Biochemist: Which surface of the target, bacterial thioredoxin 1, does this minibinder cover?

Structural biologist: The area around its active-site cysteines, formed by several loops and the start of a helix. Every structure and binding outcome we discuss is computed rather than measured.

Biochemist: Here is the target sequence: MAFEPDQTPPTRDELDKTTGTVVVQFGTGWCGYCNRFAPIFERLVKQYPDVQPIWVEDGPGRVLGRTFKVKLWPTLVFLKDGKVVTQLVRPTEAEAAAAFAEITS

And here is the 88-residue starting binder: SKKYEKIAKEAYKKFKKMIEKAKSLKELRFVGGDAYQFQKEYEEKPNPKYEKEIDKLFEELGNEEDIKKARKIAKKLLKVLKEFVASQ

The two are predicted to dock like this:
């Protein structure tokens, strides 16, 4: 599965007010790293149904990634009750899996 | 610095070959995306002139539907990002 972002990303304020566990993946469909990571992320999302996934397009003119200082793709931002718990840049499968497991424990 | 000049030169050679071999808009855009990420990875000193030109060319590559025009945009993008990385 390729990286397929939501048409309308949340605002930072909307994310800060969420409850529960959320993971945001920043990237773009033109990014080789993002497309190689897509099947890994898909498997993890299915394995952890209590974590709400959000796919956000990043790039020139995209504001949400700036609020998390996203520079490289893919970047995963894990939030619990609106607060950032961890942020992973180009994670391995093991690193991503550990973050999913930790935020749900 | 001479470290960054070497890094830029080697990456440029790699990306230039990939652009020359690309046979579709999809392949050209993937090279553009990887090159865009490369310059973000090595950016330590911001320079708005380079950053604006790189962002503009990256967006143009994503929007261009003519493969000949897209290849020209990708080549120009590579030249600008090579200069920016070399200047770090």
């Amino acid at each position: 599965m390729a990286f397929e972002p939501d048409q309308t990303p949340p605002t930072r304020d909307e994310l800060d007010k969420t409850t529960g566990t959320v993971v945001v993946q920043f990237g773009t469909g033109w990014c080789g790293y993002c497309n190689r990571f897509a099947p890994i992320f898909e498997r993890l999302v299915k394995q952890y149904p209590d974590v709400q996934p959000i796919w956000v397009e990043d790039g020139p003119g995209r504001v949400l990634g700036r609020t998390f200082k996203v520079k490289l793709w893919p970047t995963l931002v894990f939030l619990k009750d609106g607060k950032v718990v961890t942020q992973l840049v180009r994670p391995t499968e093991a690193e991503a899996a550990a973050a999913f497991a930790e935020i749900t424990s | 610095s001479k470290k960054y000049e070497k890094i830029a030169k080697e990456a440029y050679k790699k990306f230039k070959k990939m652009i020359e071999k690309a046979k579709s808009l999809k392949e050209l855009r993937f090279v553009g995306g990887d090159a865009y990420q490369f310059q973000k990875e090595y950016e330590e000193k911001p320079n708005p002139k380079y950053e604006k030109e790189i962002d503009k060319l990256f967006e143009e590559l994503g929007n261009e539907e003519d493969i000949k025009k897209a290849r020209k945009i990708a080549k120009k993008l590579l030249k600008v990002l090579k200069e920016f990385v070399a200047s770090q």

The first candidate changes the binder's glutamate 41 to valine and glutamate 59 to proline. Would you keep it or drop it?

Structural biologist: Drop it; predicted binding suffers. In binder helix 2, Val41 still touches the target's Leu72 but cannot replace glutamate's salt bridge to target Arg90. In helix 3, Pro59 gives up contact with target Pro60 and may distort the helix. Either edit could be responsible.

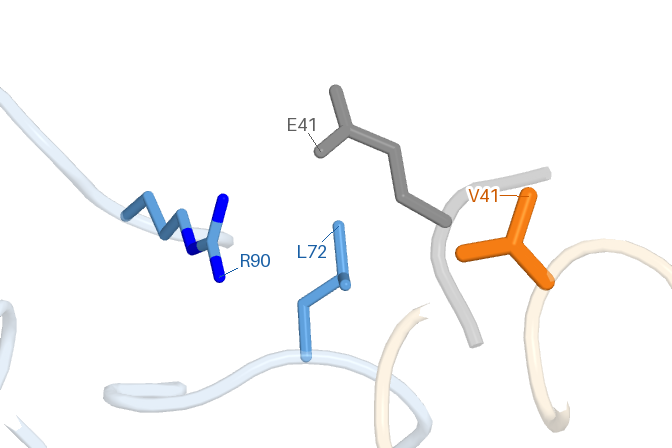
Glutamate 41 to valine beside target Leu72 and Arg90, with the old side chain gray, the new one orange and target residues blue. Dashes in these pictures mark polar contacts in a single prediction; the text goes by what most predictions agree on, which may be fewer bonds.

Biochemist: Does lysine 40 to leucine, with phenylalanine 58 to isoleucine, reduce binding?

Structural biologist: Yes, sharply in the prediction, which finds no reliable bound arrangement. In the starting binder, Lys40 lies against target Lys71 and hydrogen-bonds to it through its own backbone, while Phe58 covers target Pro60 and Trp73. The shorter replacements may fit those surfaces poorly.

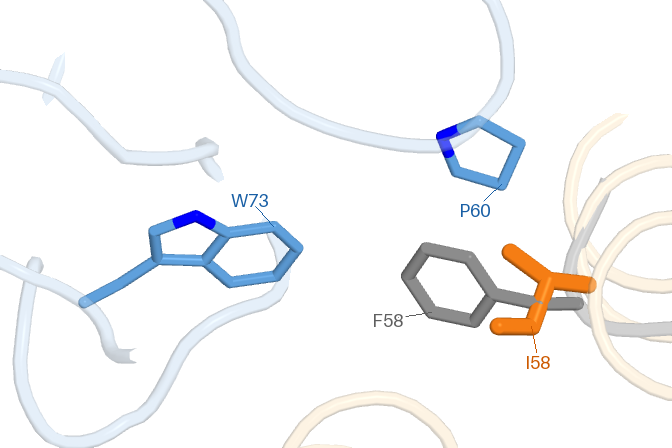
Phenylalanine 58 to isoleucine, overlaid on the earlier pose, with target Pro60 and Trp73.

Biochemist: What happens if we go with glutamate 59 to leucine?

Structural biologist: Predicted binding improves, and this becomes the current lead. Both side chains meet target Pro60, but leucine's hydrocarbon probably suits that nonpolar ring better than a charged group does.

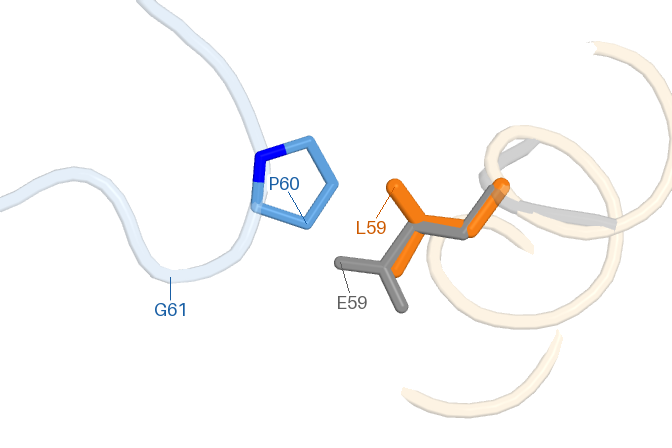
Glutamate 59 to leucine near target Pro60 and Gly61.

Biochemist: Would you keep glutamate 43 to tryptophan on top of that?

Structural biologist: No; modelled binding weakens. Glu43, in a binder loop, hydrogen-bonds through its backbone to target Lys71, whereas tryptophan only grazes that residue. Extra packing between binder Glu41 and target Arg90 apparently fails to compensate.

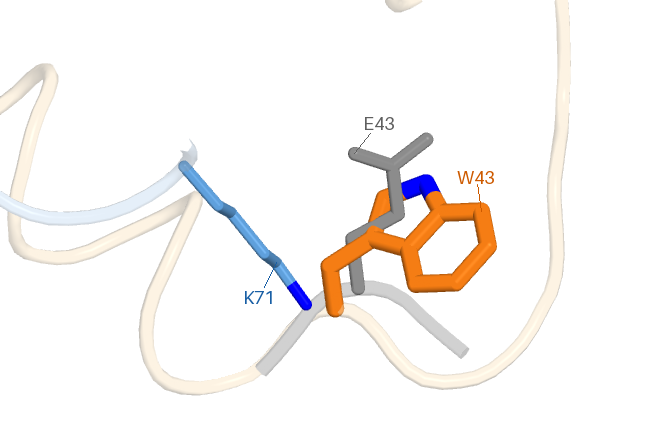
Glutamate 43 to tryptophan beside target Lys71.

Biochemist: Does phenylalanine 30 to valine, with aspartate 55 to tyrosine, reduce binding?

Structural biologist: No, it increases predicted binding, so both edits join the current lead. Binder Val30 keeps contact with target Trp30 but lets go of target Asn35, and binder Lys26 now reaches that tryptophan too. In helix 3, Tyr55 covers target Gly59 as well as Pro60. Meanwhile, binder Phe58 leaves target Pro60 and Trp73, and binder Glu43 loses its hydrogen bond. The new packing may outweigh those losses, but I cannot credit either edit alone.

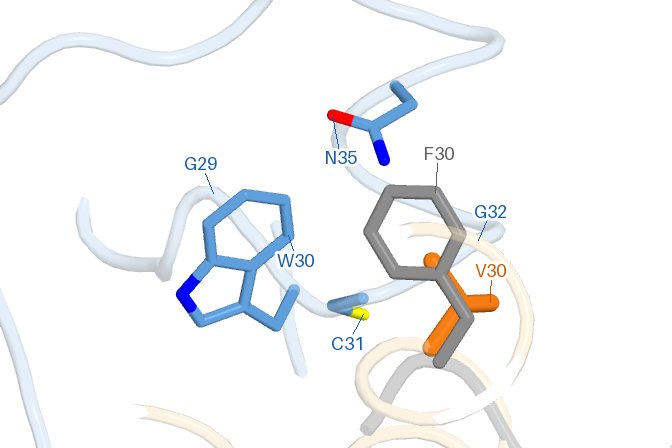
Phenylalanine 30 to valine near target Trp30, Gly32 and Asn35.

Biochemist: What happens with glutamate 41 to isoleucine and glutamate 43 to isoleucine?

Structural biologist: Computed binding gets much weaker. Ile41 retains target Leu72 but loses the Arg90 salt bridge, and Ile43 loses even a glancing contact with target Lys71. Binder Lys40's hydrogen bond also goes, along with some packing elsewhere. This positively charged edge of the target seems to favor an acidic partner.

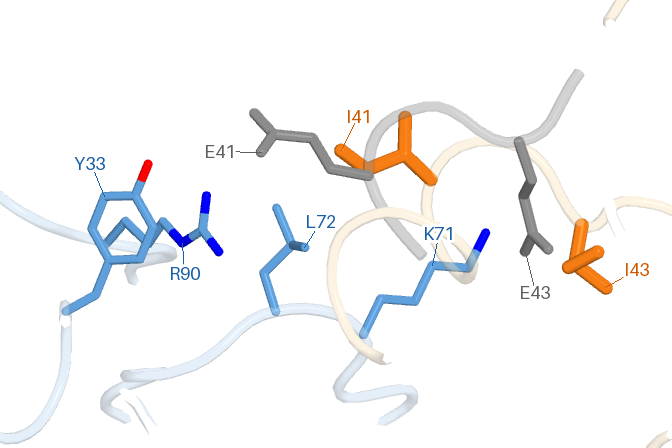
Glutamates 41 and 43 to isoleucine, with target Tyr33, Lys71, Leu72 and Arg90.

Biochemist: Keep or drop glutamine 37 to glutamate, with phenylalanine 58 to tryptophan?

Structural biologist: Drop it; predicted binding suffers badly, and the binder's placement becomes uncertain. In the current lead, Gln37 on helix 2 rests against target Leu72 and Trp73, hydrogen-bonding to the Trp73 backbone and to Arg90. Glutamate has a similar shape but lacks the amide's hydrogen-bond donor. Enlarging binder Phe58, now against target Trp30, could also contribute.

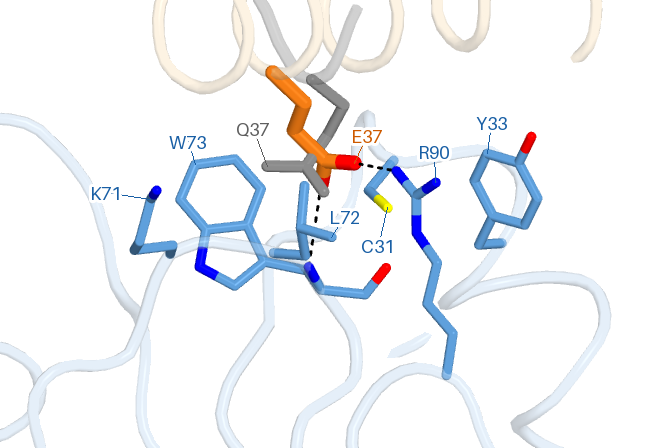
Glutamine 37 to glutamate among target Lys71, Leu72, Trp73 and Arg90.

Biochemist: Does tyrosine 4 to lysine, with tyrosine 55 back to aspartate, weaken binding?

Structural biologist: No, modelled binding strengthens, making this the current lead. Position 4, in helix 1, has no lasting target contact with either side chain. Asp55 gives up target Gly59 but keeps Pro60, which binder Phe58 and Leu59 now settle against as well. Binder Gly33 gains a backbone-to-backbone hydrogen bond with target Trp30. The helices may seat better, though the two edits' effects cannot be separated.

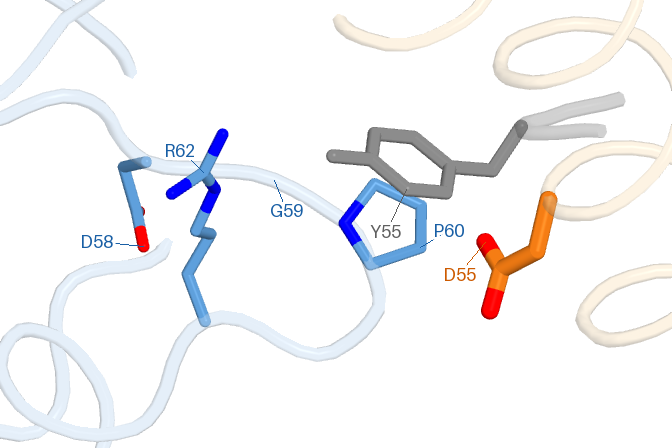
Tyrosine 55 to aspartate beside target Asp58, Gly59, Pro60 and Arg62.

Biochemist: What if we go with glycine 33 to valine and aspartate 34 to serine?

Structural biologist: Expected binding falls steeply. Val33 touches target Trp30, Pro60 and Trp73, but glycine's backbone hydrogen bond disappears and the binder shifts. Ser34 loses aspartate's bond to the backbone of target Gly32, and binder Lys40 loses its bond to target Lys71. Glycine probably lets helix 2 approach more closely than valine allows.

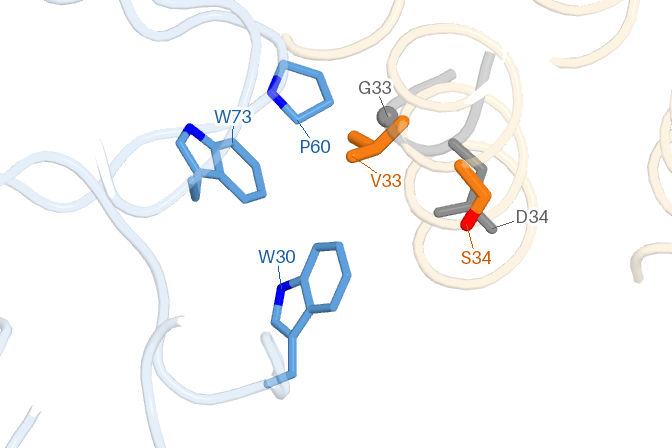
Glycine 33 to valine and aspartate 34 to serine, with the old binder overlaid on the new pose near target Trp30, Pro60 and Trp73.

Biochemist: Would you keep glutamine 37 to phenylalanine, with leucine 59 to isoleucine?

Structural biologist: I would drop it; predicted binding is far poorer, with no dependable complex. The current lead's Gln37 hydrogen-bonds to the backbones of target Lys71 and Trp73, and to Arg90, which a phenyl ring cannot reproduce. Isoleucine's different branching might also alter the fit against target Pro60.

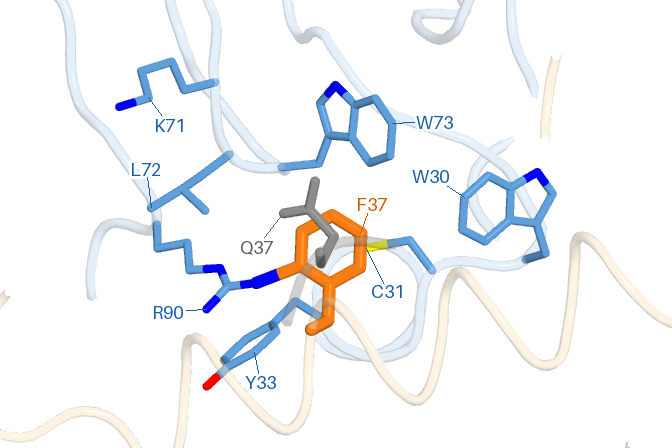
Glutamine 37 to phenylalanine with target Trp30, Lys71, Leu72, Trp73 and Arg90.

Biochemist: Does glutamine 37 to alanine, with lysine 40 to phenylalanine, reduce binding?

Structural biologist: Yes, greatly, according to a prediction that cannot place the binder with confidence. Alanine is too short to reach glutamine's partners and has no polar side chain. Phenylalanine puts a rigid ring where flexible lysine lies along target Lys71. Both changes are plausible causes.

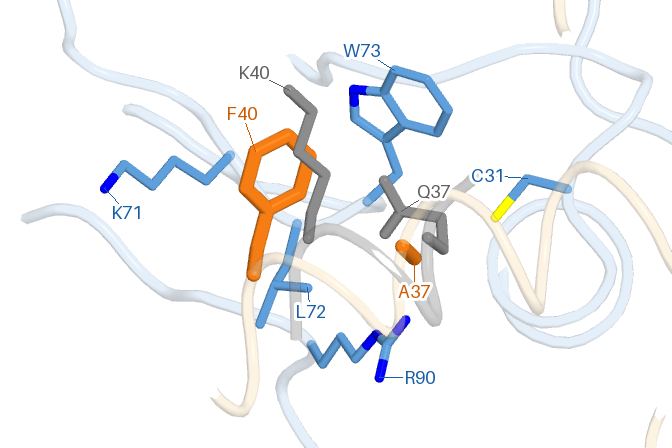
Glutamine 37 to alanine and lysine 40 to phenylalanine near target Lys71, Leu72, Trp73 and Arg90.

Biochemist: What happens with glutamine 37 to aspartate and leucine 59 to glutamate?

Structural biologist: Computed binding gets far weaker, and no convincing docked structure emerges. Aspartate is shorter than glutamine and lacks its donor, so it probably cannot sustain the same hydrogen bonds. Glu59 also undoes the earlier favorable edit beside target Pro60.

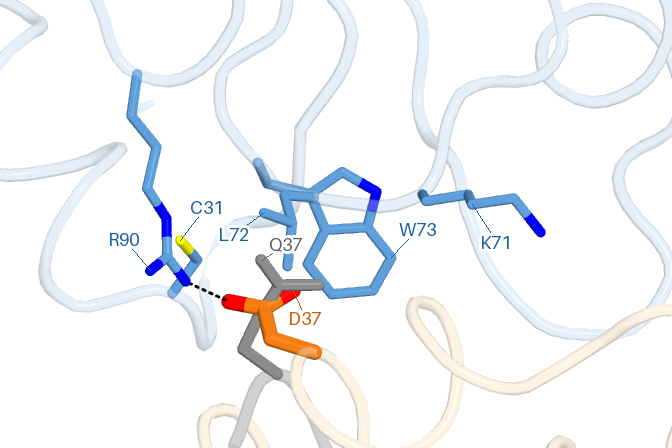
Glutamine 37 to aspartate beside target Cys31, Lys71, Leu72, Trp73 and Arg90.

Biochemist: Keep or drop glutamate 43 to aspartate?

Structural biologist: Drop it; predicted binding declines. Neither the current lead's Glu43 nor its replacement holds a steady contact with the target, so the contacts do not explain this result.

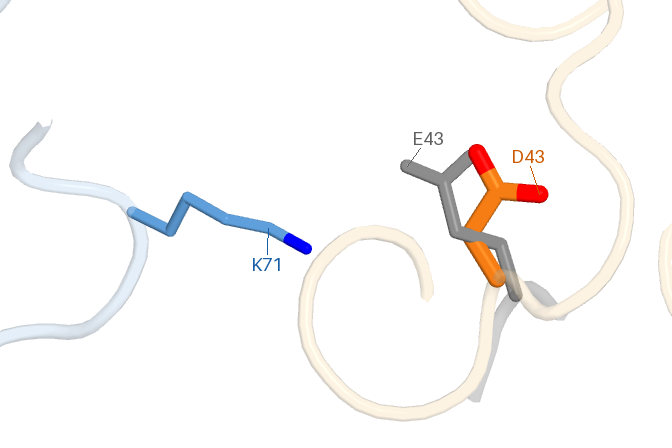
Glutamate 43 to aspartate, shown with target Lys71.

Biochemist: Does arginine 29 to asparagine, with aspartate 34 to asparagine, cost any binding?

Structural biologist: Yes, the predicted loss is large. Both helix 2 positions keep their partners: Asn29 touches target Trp30, and Asn34 bonds to the backbone of target Gly32. Binder Val30, however, comes away from target Trp30. That suggests looser packing around the ring, though it hardly explains so large an effect.

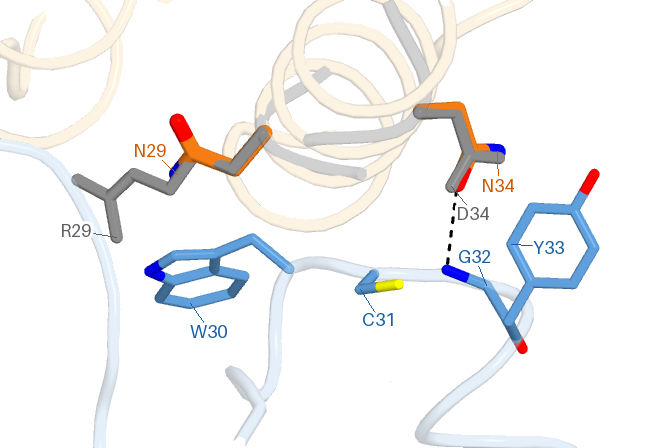
Aspartate 34 and arginine 29 to asparagine, with target Trp30, Cys31, Gly32 and Tyr33.

Biochemist: How does binding respond to glutamate 41 to phenylalanine, with phenylalanine 58 to tryptophan?

Structural biologist: Predicted binding drops heavily. Phe41 keeps target Leu72 but sacrifices the Arg90 salt bridge. Trp58 reaches target Thr28 and Trp73 in addition to Pro60, yet binder Gly33 loses its backbone bond. Broader packing apparently cannot make up for the missing polar contacts.

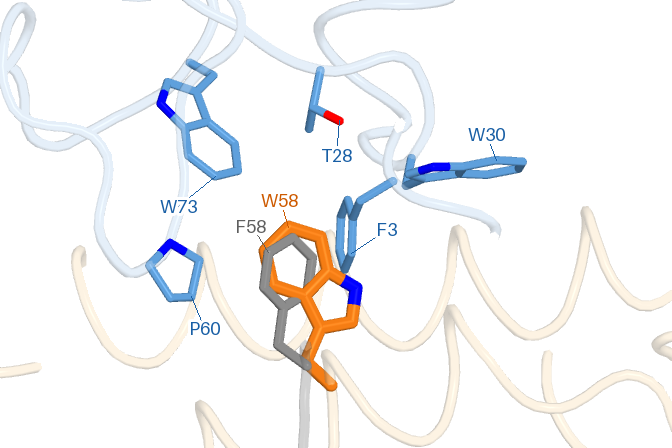
Phenylalanine 58 to tryptophan among target Thr28, Trp30, Pro60 and Trp73.

Biochemist: Would you keep or drop the candidate with valine 30 to isoleucine and leucine 59 to methionine?

Structural biologist: Drop it; modelled binding gets much weaker. Binder Ile30 still meets target Trp30, and Met59 still meets target Pro60, but binder Gly33 loses its backbone hydrogen bond. Even these conservative edits may disturb the close approach of helix 2.

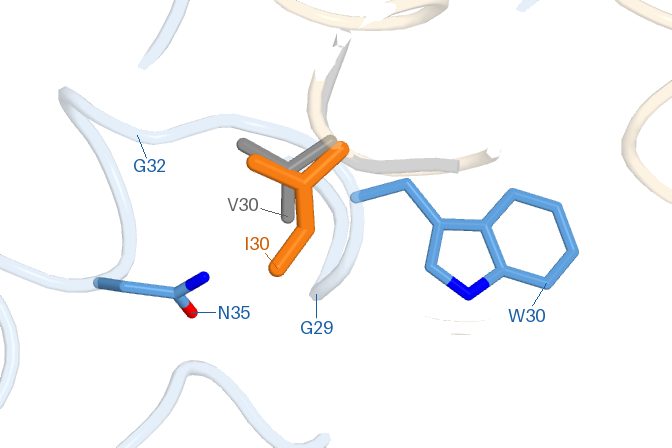
Valine 30 to isoleucine near target Gly29, Trp30, Gly32 and Asn35.

Biochemist: Does arginine 29 to alanine, with tyrosine 36 to glutamate, reduce binding?

Structural biologist: Yes, modelled binding falls sharply, leaving no trustworthy pose. Alanine removes the long side chain lying against target Trp30. Binder Tyr36, on helix 2, spans target Pro60 and Trp73, a largely nonpolar patch that probably suits a ring better than a carboxylate.

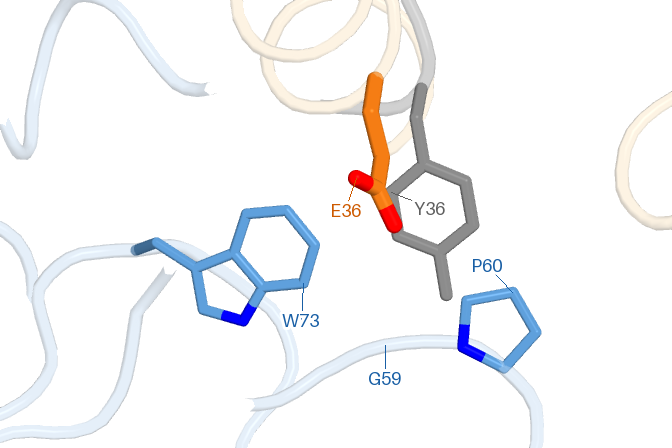
Tyrosine 36 to glutamate, overlaid on the earlier pose, with target Gly59, Pro60 and Trp73.

Biochemist: Which design comes out best overall?

Structural biologist: The one carrying tyrosine 4 to lysine, phenylalanine 30 to valine and glutamate 59 to leucine. It has a confidently modelled interface and is predicted to bind far better than the start.

Its sequence is: SKKKEKIAKEAYKKFKKMIEKAKSLKELRVVGGDAYQFQKEYEEKPNPKYEKEIDKLFLELGNEEDIKKARKIAKKLLKVLKEFVASQ

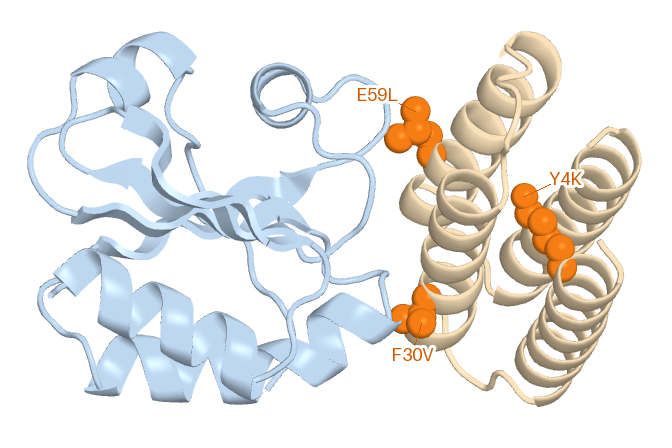
The final complex, with the target pale blue, the binder pale orange and side chains that differ from the start as orange spheres.

Biochemist: So what does this target want from a binder?

Structural biologist: The predictions favor a closely seated helix 2 with specific polar contacts. Tiny Gly33 and acidic Asp34 bond to the target's backbone at Trp30 and Gly32. The amide of binder Gln37 engages target Lys71, Trp73 and Arg90, binder Lys40 lies along target Lys71, and an acid at binder position 41 pairs with target Arg90.

Around those, they favor well-fitted packing: the binder's long Lys26 and Arg29 and compact Val30 against target Trp30, its aromatic Tyr36 across target Pro60 and Trp73, and its nonpolar Phe58 and Leu59 beside Asp55 at target Pro60.

They argue against replacing the binder's Gln37, trading its salt bridge for a hydrophobic contact, or adding bulk at or near its Gly33, although that evidence comes from paired edits.